The target was a Maf-like protein, with this sequence: MKIGIIGSMQFTDKMIEVREKLRELGHDAFITDLHKTMIGKTAEEIEKIKLHQKYNMDAIREFWRLMQGADAVLVLNLDKNGIKNYVGGNTLMEIGFAHVLSQKIFMLNPIPEMPYCKTEIEAVKPVIINGDLLKIT

The starting design was a 71-residue minibinder: SKEEIDEEEFYSFLSRGARALDDNDVDDAKEIIDELESILDTKKFSPTKREIAEFLLRVLKAFYRDFSSAR

Computed backbone of the complex, before any changes:
């Protein structure tokens, strides 16, 4: 299955790890080229880059292009800033893209208890895999 | 008669919306909501872009409601 891994730039190391695990299971797993540029950077360096408006627009635009040929997305909703199963604004837009393209939406962890996004995420009917990559079928 | 939304303008709304949500910027969210409602009426959107813009609008409205109703 061609599957895009999405999540906060802060999760880049974990996203690469999961990409390799999915590839070992036979999937064509990918991340954006902009995520690849975050490899080896500190959390402070990543946040500085994310505040740059041009970069944020480039990330959304790149993801839209890459999704055109994908079968699914996997949302790596890890904990961030004291929020369990965090889904940031860019990731939420990317979930919206997958839904509009009628792609399968998998989430690593349960839907976050962030009221404004919880309802919209529930509406796209994601498959919650609870850490089990073998559920991606 | 309507002009099609420019690509840069479309992605700018998505980027601004995502940032407003991440920063908990209620004032910016309200501004984006008003602009989106206006542009959805005055510009032509492809069906796919319209669905994405309306998704963003729903999210921002829910965000604004939650932060406003907490008072």
């Amino acid at each position: 299955m061609k599957i895009g891994i999405i999540g906060s730039m802060q999760f880049t190391d974990k996203m690469i790890e999961v990409r390799e695990k999915l590839r070992e299971l036979g999937h064509d797993a990918f991340i954006t080229d902009l995520h690849k540029t975050m490899i080896g950077k500190t959390a402070e360096e990543i946040e500085k880059i994310k505040l740059h408006q041009k970069y944020n627009m480039d990330a959304i635009r790149e993801f839209w292009r890459l999704m055109q040929g994908a079968d699914a997305v996997l949302v790596l909703n890890l904990d961030k800033n004291g929020i369990k199963n965090y889904v940031g604004g860019n990731t939420l837009m990317e979930i919206g893209f997958a839904h509009v393209l009628s792609q399968k939406i998998f989430m690593l962890n349960p839907i976050p208890e962030m009221p404004y996004c919880k309802t919209e995420i529930e509406a796209v009917k994601p498959v919650i895999i609870n850490g089990d990559l073998l559920k991606i079928t | 008669s309507k002009e099609e939304i420019d690509e840069e303008e479309f992605y700018s709304f998505l980027s601004r919306g995502a940032r407003a949500l991440d920063d908990n910027d209620v004032d910016d969210a309200k501004e984006i909501i008003d602009e989106l409602e206006s542009i959805l009426d005055t510009k032509k959107f492809s069906p796919t872009k319209r669905e994405i813009a309306e998704f963003l609008l729903r999210v921002l409205k829910a965000f604004y409601r939650d932060f406003s109703s907490a008072r």

The site was a mostly helical surface of the target. Ile60, Trp64, Leu92, Met93, Phe97 and Val100 formed a hydrophobic patch, bordered by the charged Arg61 and Glu120 and by two loop tyrosines, Tyr86 and Tyr116. The binder laid its first and third helices across it.

Each round introduced mutations into the best binder so far, which I'll call the template. All the structures and effects I'll describe were predicted by computation, not measured.

Round one tried Ser12Asp, in the first helix, and for binding to the target it was predicted to be inconsequential. The serine had only grazed the target's Met57, and the aspartate brushed Met57 and Gln53. A position so loosely engaged apparently had room for a negative charge. The template stayed as it was.

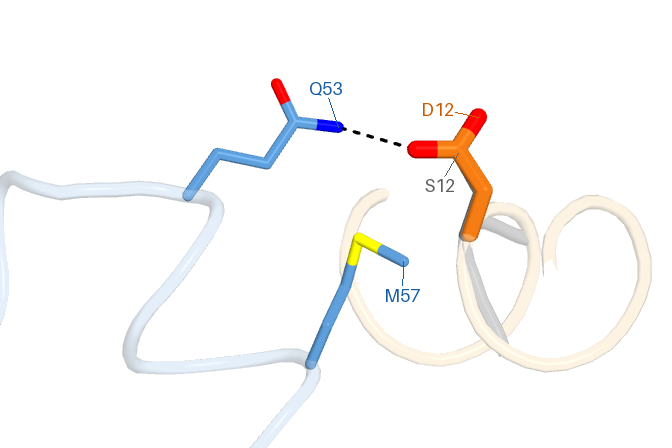
Ser12Asp beside the target's Gln53 and Met57, with the old side chain in gray, the new one in orange and target residues in blue. Here and below, any dashes link polar atoms that lie close in one sampled model; the text goes by what most predictions agree on, which may be fewer bonds.

Round two combined Leu14Arg, Ser15His, Asp22Tyr and Val59Leu, and the predicted effect on affinity was severely detrimental. The variant could not be placed reliably on the target, so I can only tell you what the old residues did. In the first helix, Leu14 had rested on the target's Ile60 and Phe97, Ser15 had made glancing contacts, and Asp22 had hydrogen-bonded to the target's Tyr86 and Gly89 backbone. Val59, in the third helix, had met the target's Leu92 and Glu120. Burying a charge or losing those hydrogen bonds could each have been costly, but the four mutations were not separated, and none was kept.

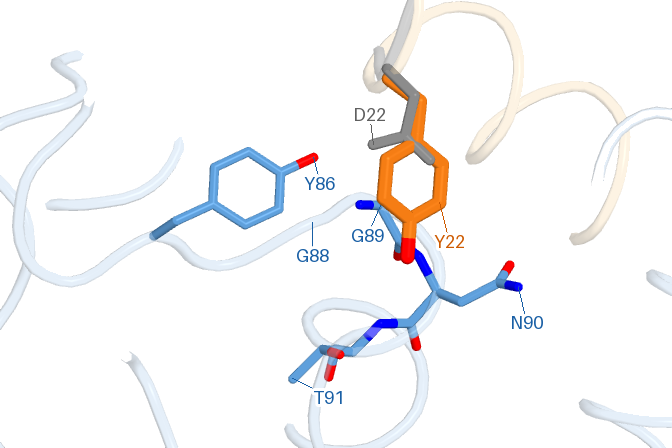
Asp22Tyr, with the variant laid onto the earlier design's pose, near the target's Tyr86, Gly88, Gly89, Asn90 and Thr91.

With Glu8Asp and Thr48Ile, in round three, modelled binding came out about equal to the template's. The shorter acid at position 8 kept the salt bridge to the target's Arg61, and isoleucine at 48, in the third helix, lay against the target's Trp64 and Val100 as threonine had. The binder's Ser15 also settled against the target's Met57. Much the same jobs were being done, and the template was retained.

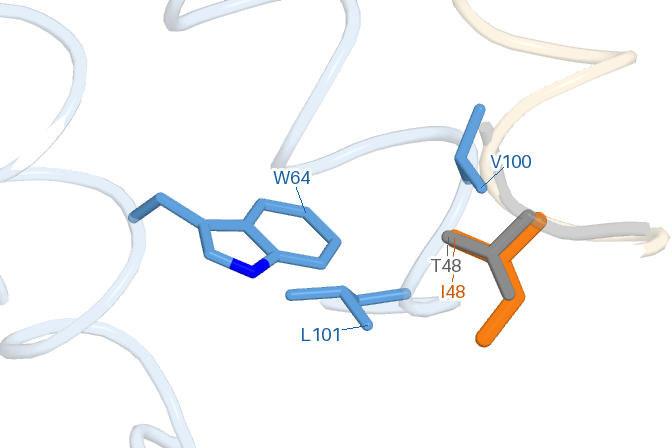
Thr48Ile with the target's Trp64, Val100 and Leu101.

Swapped into the template in round four, Leu14Ile boosted predicted binding. Leucine had touched the target's Ile60 and Phe97, whereas isoleucine touched Ile60 and Met93. These two side chains have the same size and similar hydrophobicity, but isoleucine branches closer to the backbone, so the gain probably came from a shape better matched to the patch. This variant became the template.

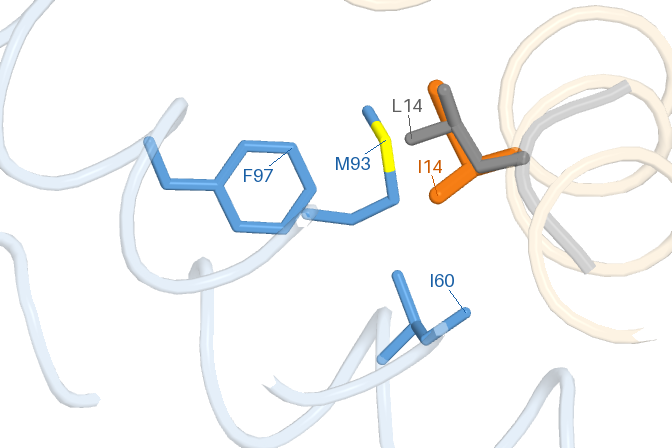
Leu14Ile among the target's Ile60, Met93 and Phe97.

In round five, Asp22Leu with Arg58Gln was predicted to be very harmful to binding, and no trustworthy bound arrangement emerged. Leucine could not supply the hydrogen bonds that Asp22 had made to the target's Tyr86 and Gly89. Glutamine, being neutral, could not replace the salt bridge from Arg58, in the third helix, to the target's Glu120. The binder had plausibly lost a polar anchor on each helix, and the pair was discarded.

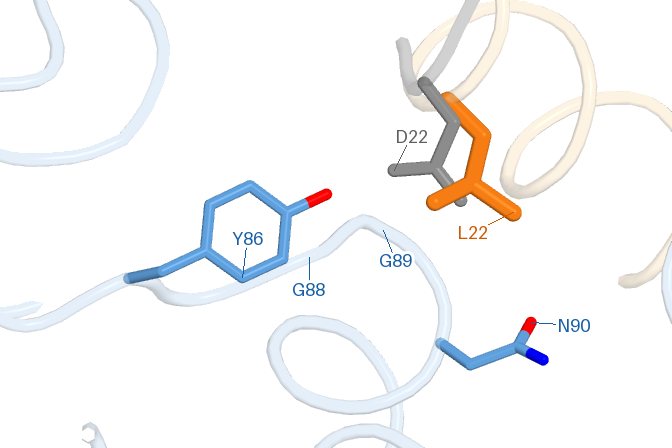
Asp22Leu near the target's Tyr86, Gly88, Gly89 and Asn90.

Round six tried Ile14Ser, and its computed effect on affinity was detrimental. Serine still touched the target's Ile60 but no longer reached Met93, and a new contact between the binder's Phe67 and the target's Tyr116 did not make up the difference. Taken with round four, this suggested that position 14 needed hydrophobic bulk as well as a suitable shape. Ile14 stayed.

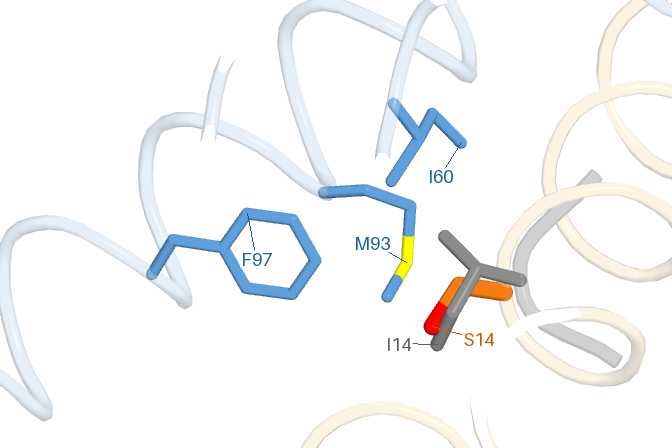
Ile14Ser among the target's Ile60, Met93 and Phe97.

With Arg19Gln, in round seven, predicted binding was about level with the template's. The arginine, in the first helix, had hydrogen-bonded to the target's Gln53, while the glutamine found no lasting partner. An exposed hydrogen bond often contributes little because water can replace it, which may have been the case here. The mutation was not adopted.

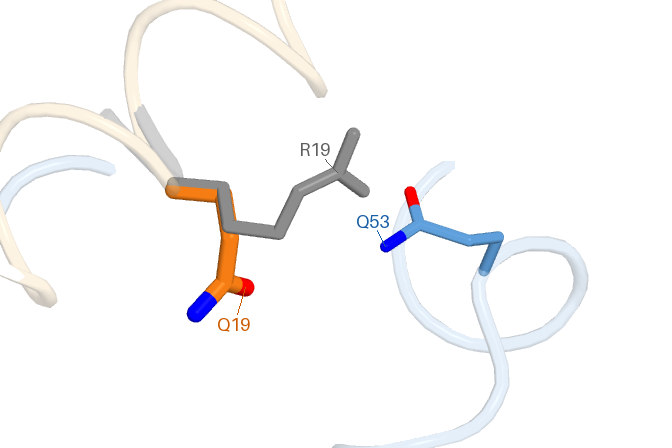
Arg19Gln and the target's Gln53.

Introduced together in round eight, Phe63Val and Asp66Ile did not appreciably alter modelled binding. Both sat in the third helix. The smaller valine kept phenylalanine's contact with the target's Tyr116, and isoleucine pressed against the target's Pro115 and Tyr116, which aspartate had only skimmed. A loss and a gain may have cancelled, or neither may have mattered. The template was unchanged.

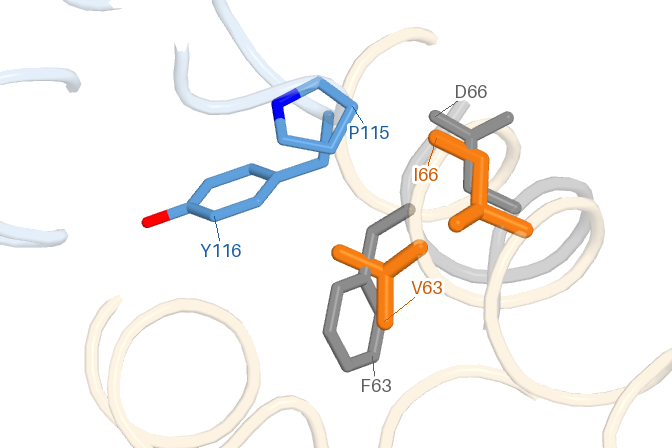
Phe63Val and Asp66Ile beside the target's Pro115 and Tyr116.

In round nine, Leu21Glu with Asp22His was highly damaging to predicted binding, leaving the binder's position on the target uncertain. Leu21, in the first helix, had lain against the target's Gly89 and Tyr116, a setting likely to disfavor a charge. Histidine at 22, larger than aspartate and lacking its negative charge, may have been unable to reproduce its hydrogen bonds. Either could have been responsible, and both were dropped.

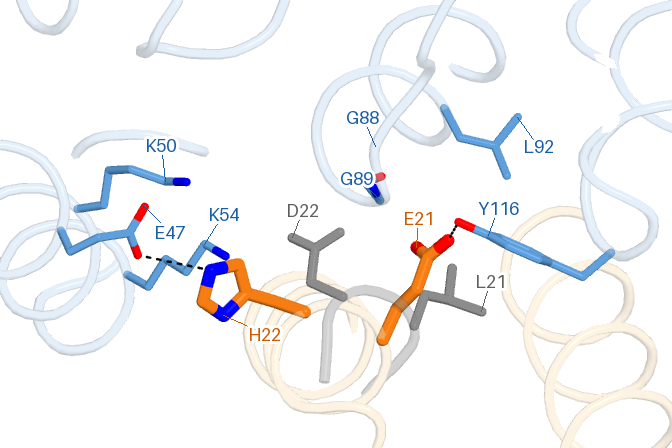
Leu21Glu and Asp22His with target residues including Lys50, Lys54, Gly89, Leu92 and Tyr116.

Round ten tried Thr48Asn, with essentially no effect on affinity expected. Asparagine met the target's Trp64 and Val100, just as threonine and isoleucine had. Despite its hydrophobic neighbors, this position seemed fairly indifferent to polarity. The template kept its threonine.

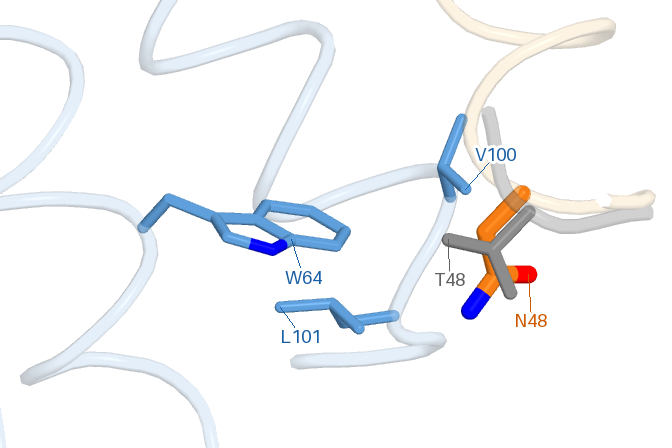
Thr48Asn with the target's Trp64, Val100 and Leu101.

With Tyr11Arg, Thr48Ser, Leu56Ile and Val59Glu, in round eleven, computed binding came out far weaker than the template's. There was no dependable model of the new contacts. Previously, Tyr11 in the first helix had covered the target's Ile60, Arg61 and Trp64. In the third helix, Thr48 had met the target's Trp64 and Val100, Leu56 its Met93, and Val59 its Leu92 and Glu120. Notice that the mutations would have put an arginine near the target's Arg61 and a glutamate near its Glu120. Repulsion and the burial of charge were reasonable suspects, though no single mutation could be blamed. All four were set aside.

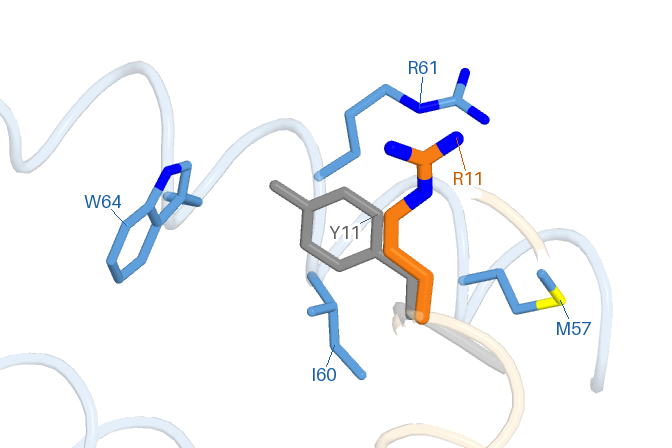
Tyr11Arg near the target's Met57, Ile60, Arg61 and Trp64.

Placed in the template in round twelve, Leu21Ala and Arg58Gln impaired predicted binding. Alanine still touched the target's Tyr116 but lost Gly89, and glutamine merely brushed the target's Glu120, where arginine had both lain alongside it and paired with its charge. Reduced packing, the missing salt bridge or both could explain the decline, and neither mutation was kept. The setback was milder than in rounds five and nine, which had also replaced the binder's Asp22.

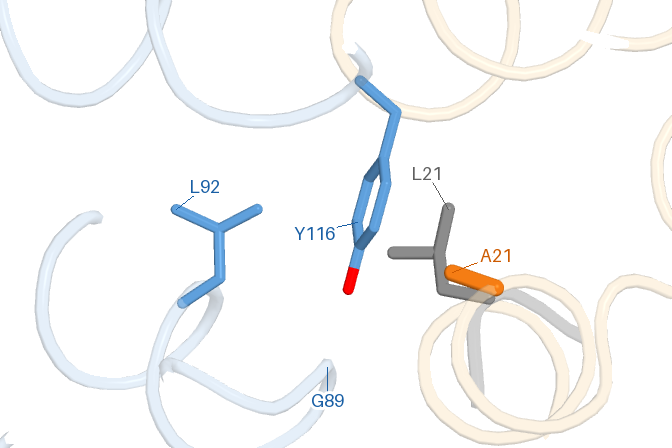
Leu21Ala beside the target's Gly89, Leu92 and Tyr116.

In round thirteen, Glu8Met with Asp66Asn was inconsequential for modelled binding. Methionine gave up the salt bridge to the target's Arg61 and leaned on its Met57 instead. Asparagine rested on the target's Pro115, a firmer contact than aspartate had made. The salt bridge from position 8 therefore looked replaceable, and the template stood.

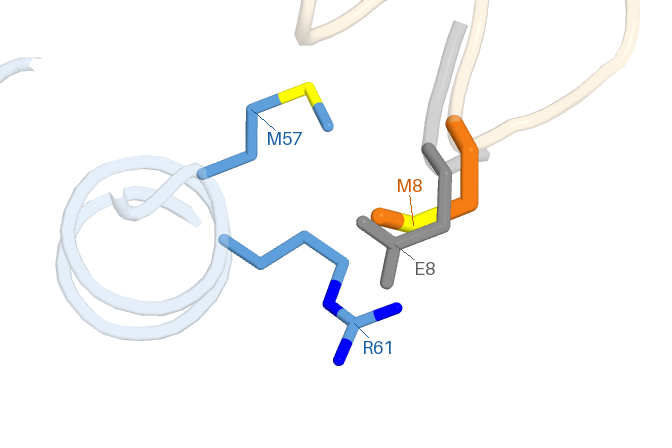
Glu8Met with the target's Met57 and Arg61.

Round fourteen combined Ser12Asp, Arg19Gln, Ala62Lys and Asp66Ile, and the expected effect on affinity was beneficial. Ala62, in the third helix, had hardly reached the target's Tyr116. Lysine, with its long hydrocarbon stem and charged tip, lay against that tyrosine, hydrogen-bonded to the target's Thr119 and formed a salt bridge with its Glu120. Nearby, Ile66 covered the target's Pro115 and Tyr116, and the binder's Phe67 joined in on the same tyrosine. In the first helix, Asp12 remained peripheral, while position 19 traded a hydrogen bond to the target's Gln53 for one to its Asn56.

It is tempting to credit the lysine, since the other three mutations had appeared in neutral rounds. But it was never tried alone, so the gain belonged to the combination, and all four entered the template.

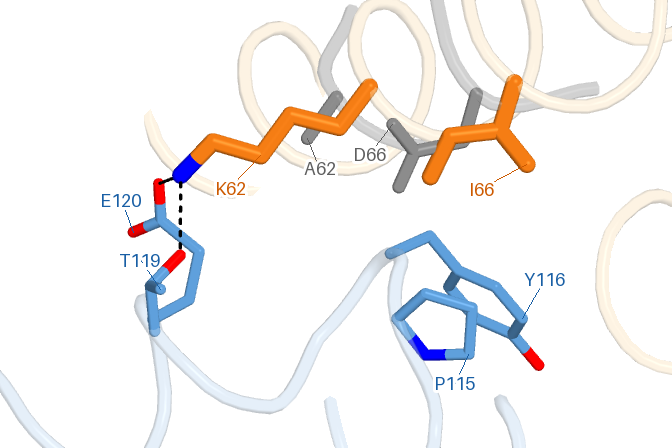
Ala62Lys and Asp66Ile with the target's Pro115, Tyr116, Thr119 and Glu120.

With Thr48Asn, tried on this new template in round fifteen, predicted binding came out about the same. This time asparagine kept the contact with the target's Val100 but lost Trp64, further suggesting that little depended on the exact fit at position 48. Threonine remained.

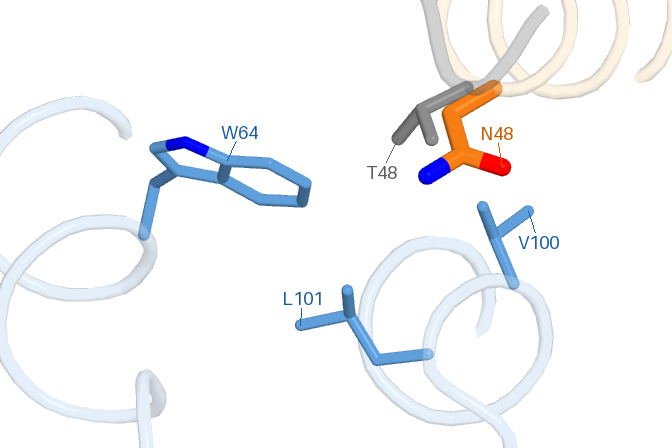
Thr48Asn beside the target's Trp64, Val100 and Leu101.

Swapped in together in round sixteen, Tyr11Phe and Asp28Gly strengthened computed binding. Phenylalanine kept tyrosine's contacts with the target's Ile60, Arg61 and Trp64, and exchanged Met57 for Phe97. Without a hydroxyl, the ring may have sat more comfortably in the hydrophobic patch. The gain came even though the binder's Glu8 lost its salt bridge to the target's Arg61. Position 28, in the second helix, had no persistent contact with the target before or after, so the contacts could not explain any part it played. Both mutations were carried forward.

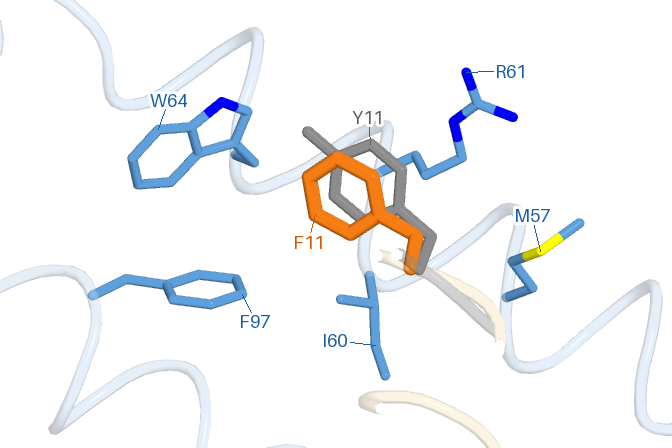
Tyr11Phe among the target's Met57, Ile60, Arg61, Trp64 and Phe97.

That variant was the best design overall, carrying Tyr11Phe, Ser12Asp, Leu14Ile, Arg19Gln, Asp28Gly, Ala62Lys and Asp66Ile. Its interface was modelled with confidence, and it was predicted to bind far better than the starting design.

Its sequence was: SKEEIDEEEFFDFISRGAQALDDNDVDGAKEIIDELESILDTKKFSPTKREIAEFLLRVLKKFYRIFSSAR

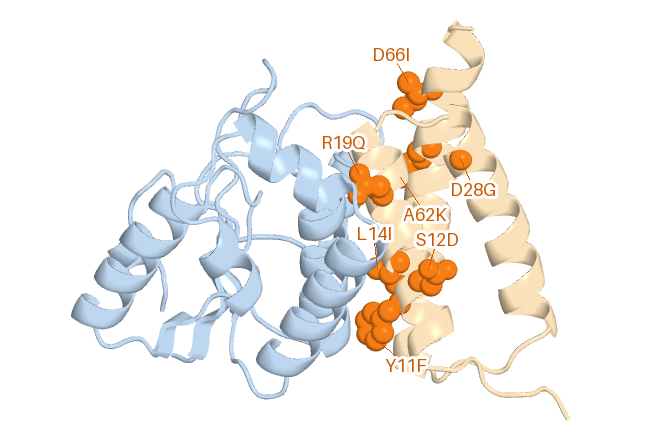
The whole final complex, with the target in pale blue, the binder in pale orange and side chains that differ from the start as orange spheres.

So what did this target want from a binder? At the center, the predictions favored a hydrophobic face: an aromatic ring at binder position 11, against the target's Ile60, Trp64 and Phe97, and isoleucine at 14, against its Ile60 and Met93. The binder's Ile52, Phe55, Leu56 and Val59 completed that face, though none was tested alone. Around the target's Pro115 and Tyr116, the favored design offered nonpolar side chains at 21, 63, 66 and 67.

At the edges, the predictions favored matched polar partners: aspartate at binder position 22 for the target's Tyr86 and Gly89 backbone, and long, positive side chains at 58 and 62 for its Glu120. Binder positions 8, 12, 19 and 48 left room for variation.

The predictions argued against a small polar residue at binder position 14. On the less direct evidence of combined mutations, they also argued against replacing Asp22, shrinking Leu21 while neutralizing Arg58, and putting charges at 11, 14, 21 or 59, where the favored design met the target with hydrophobic side chains.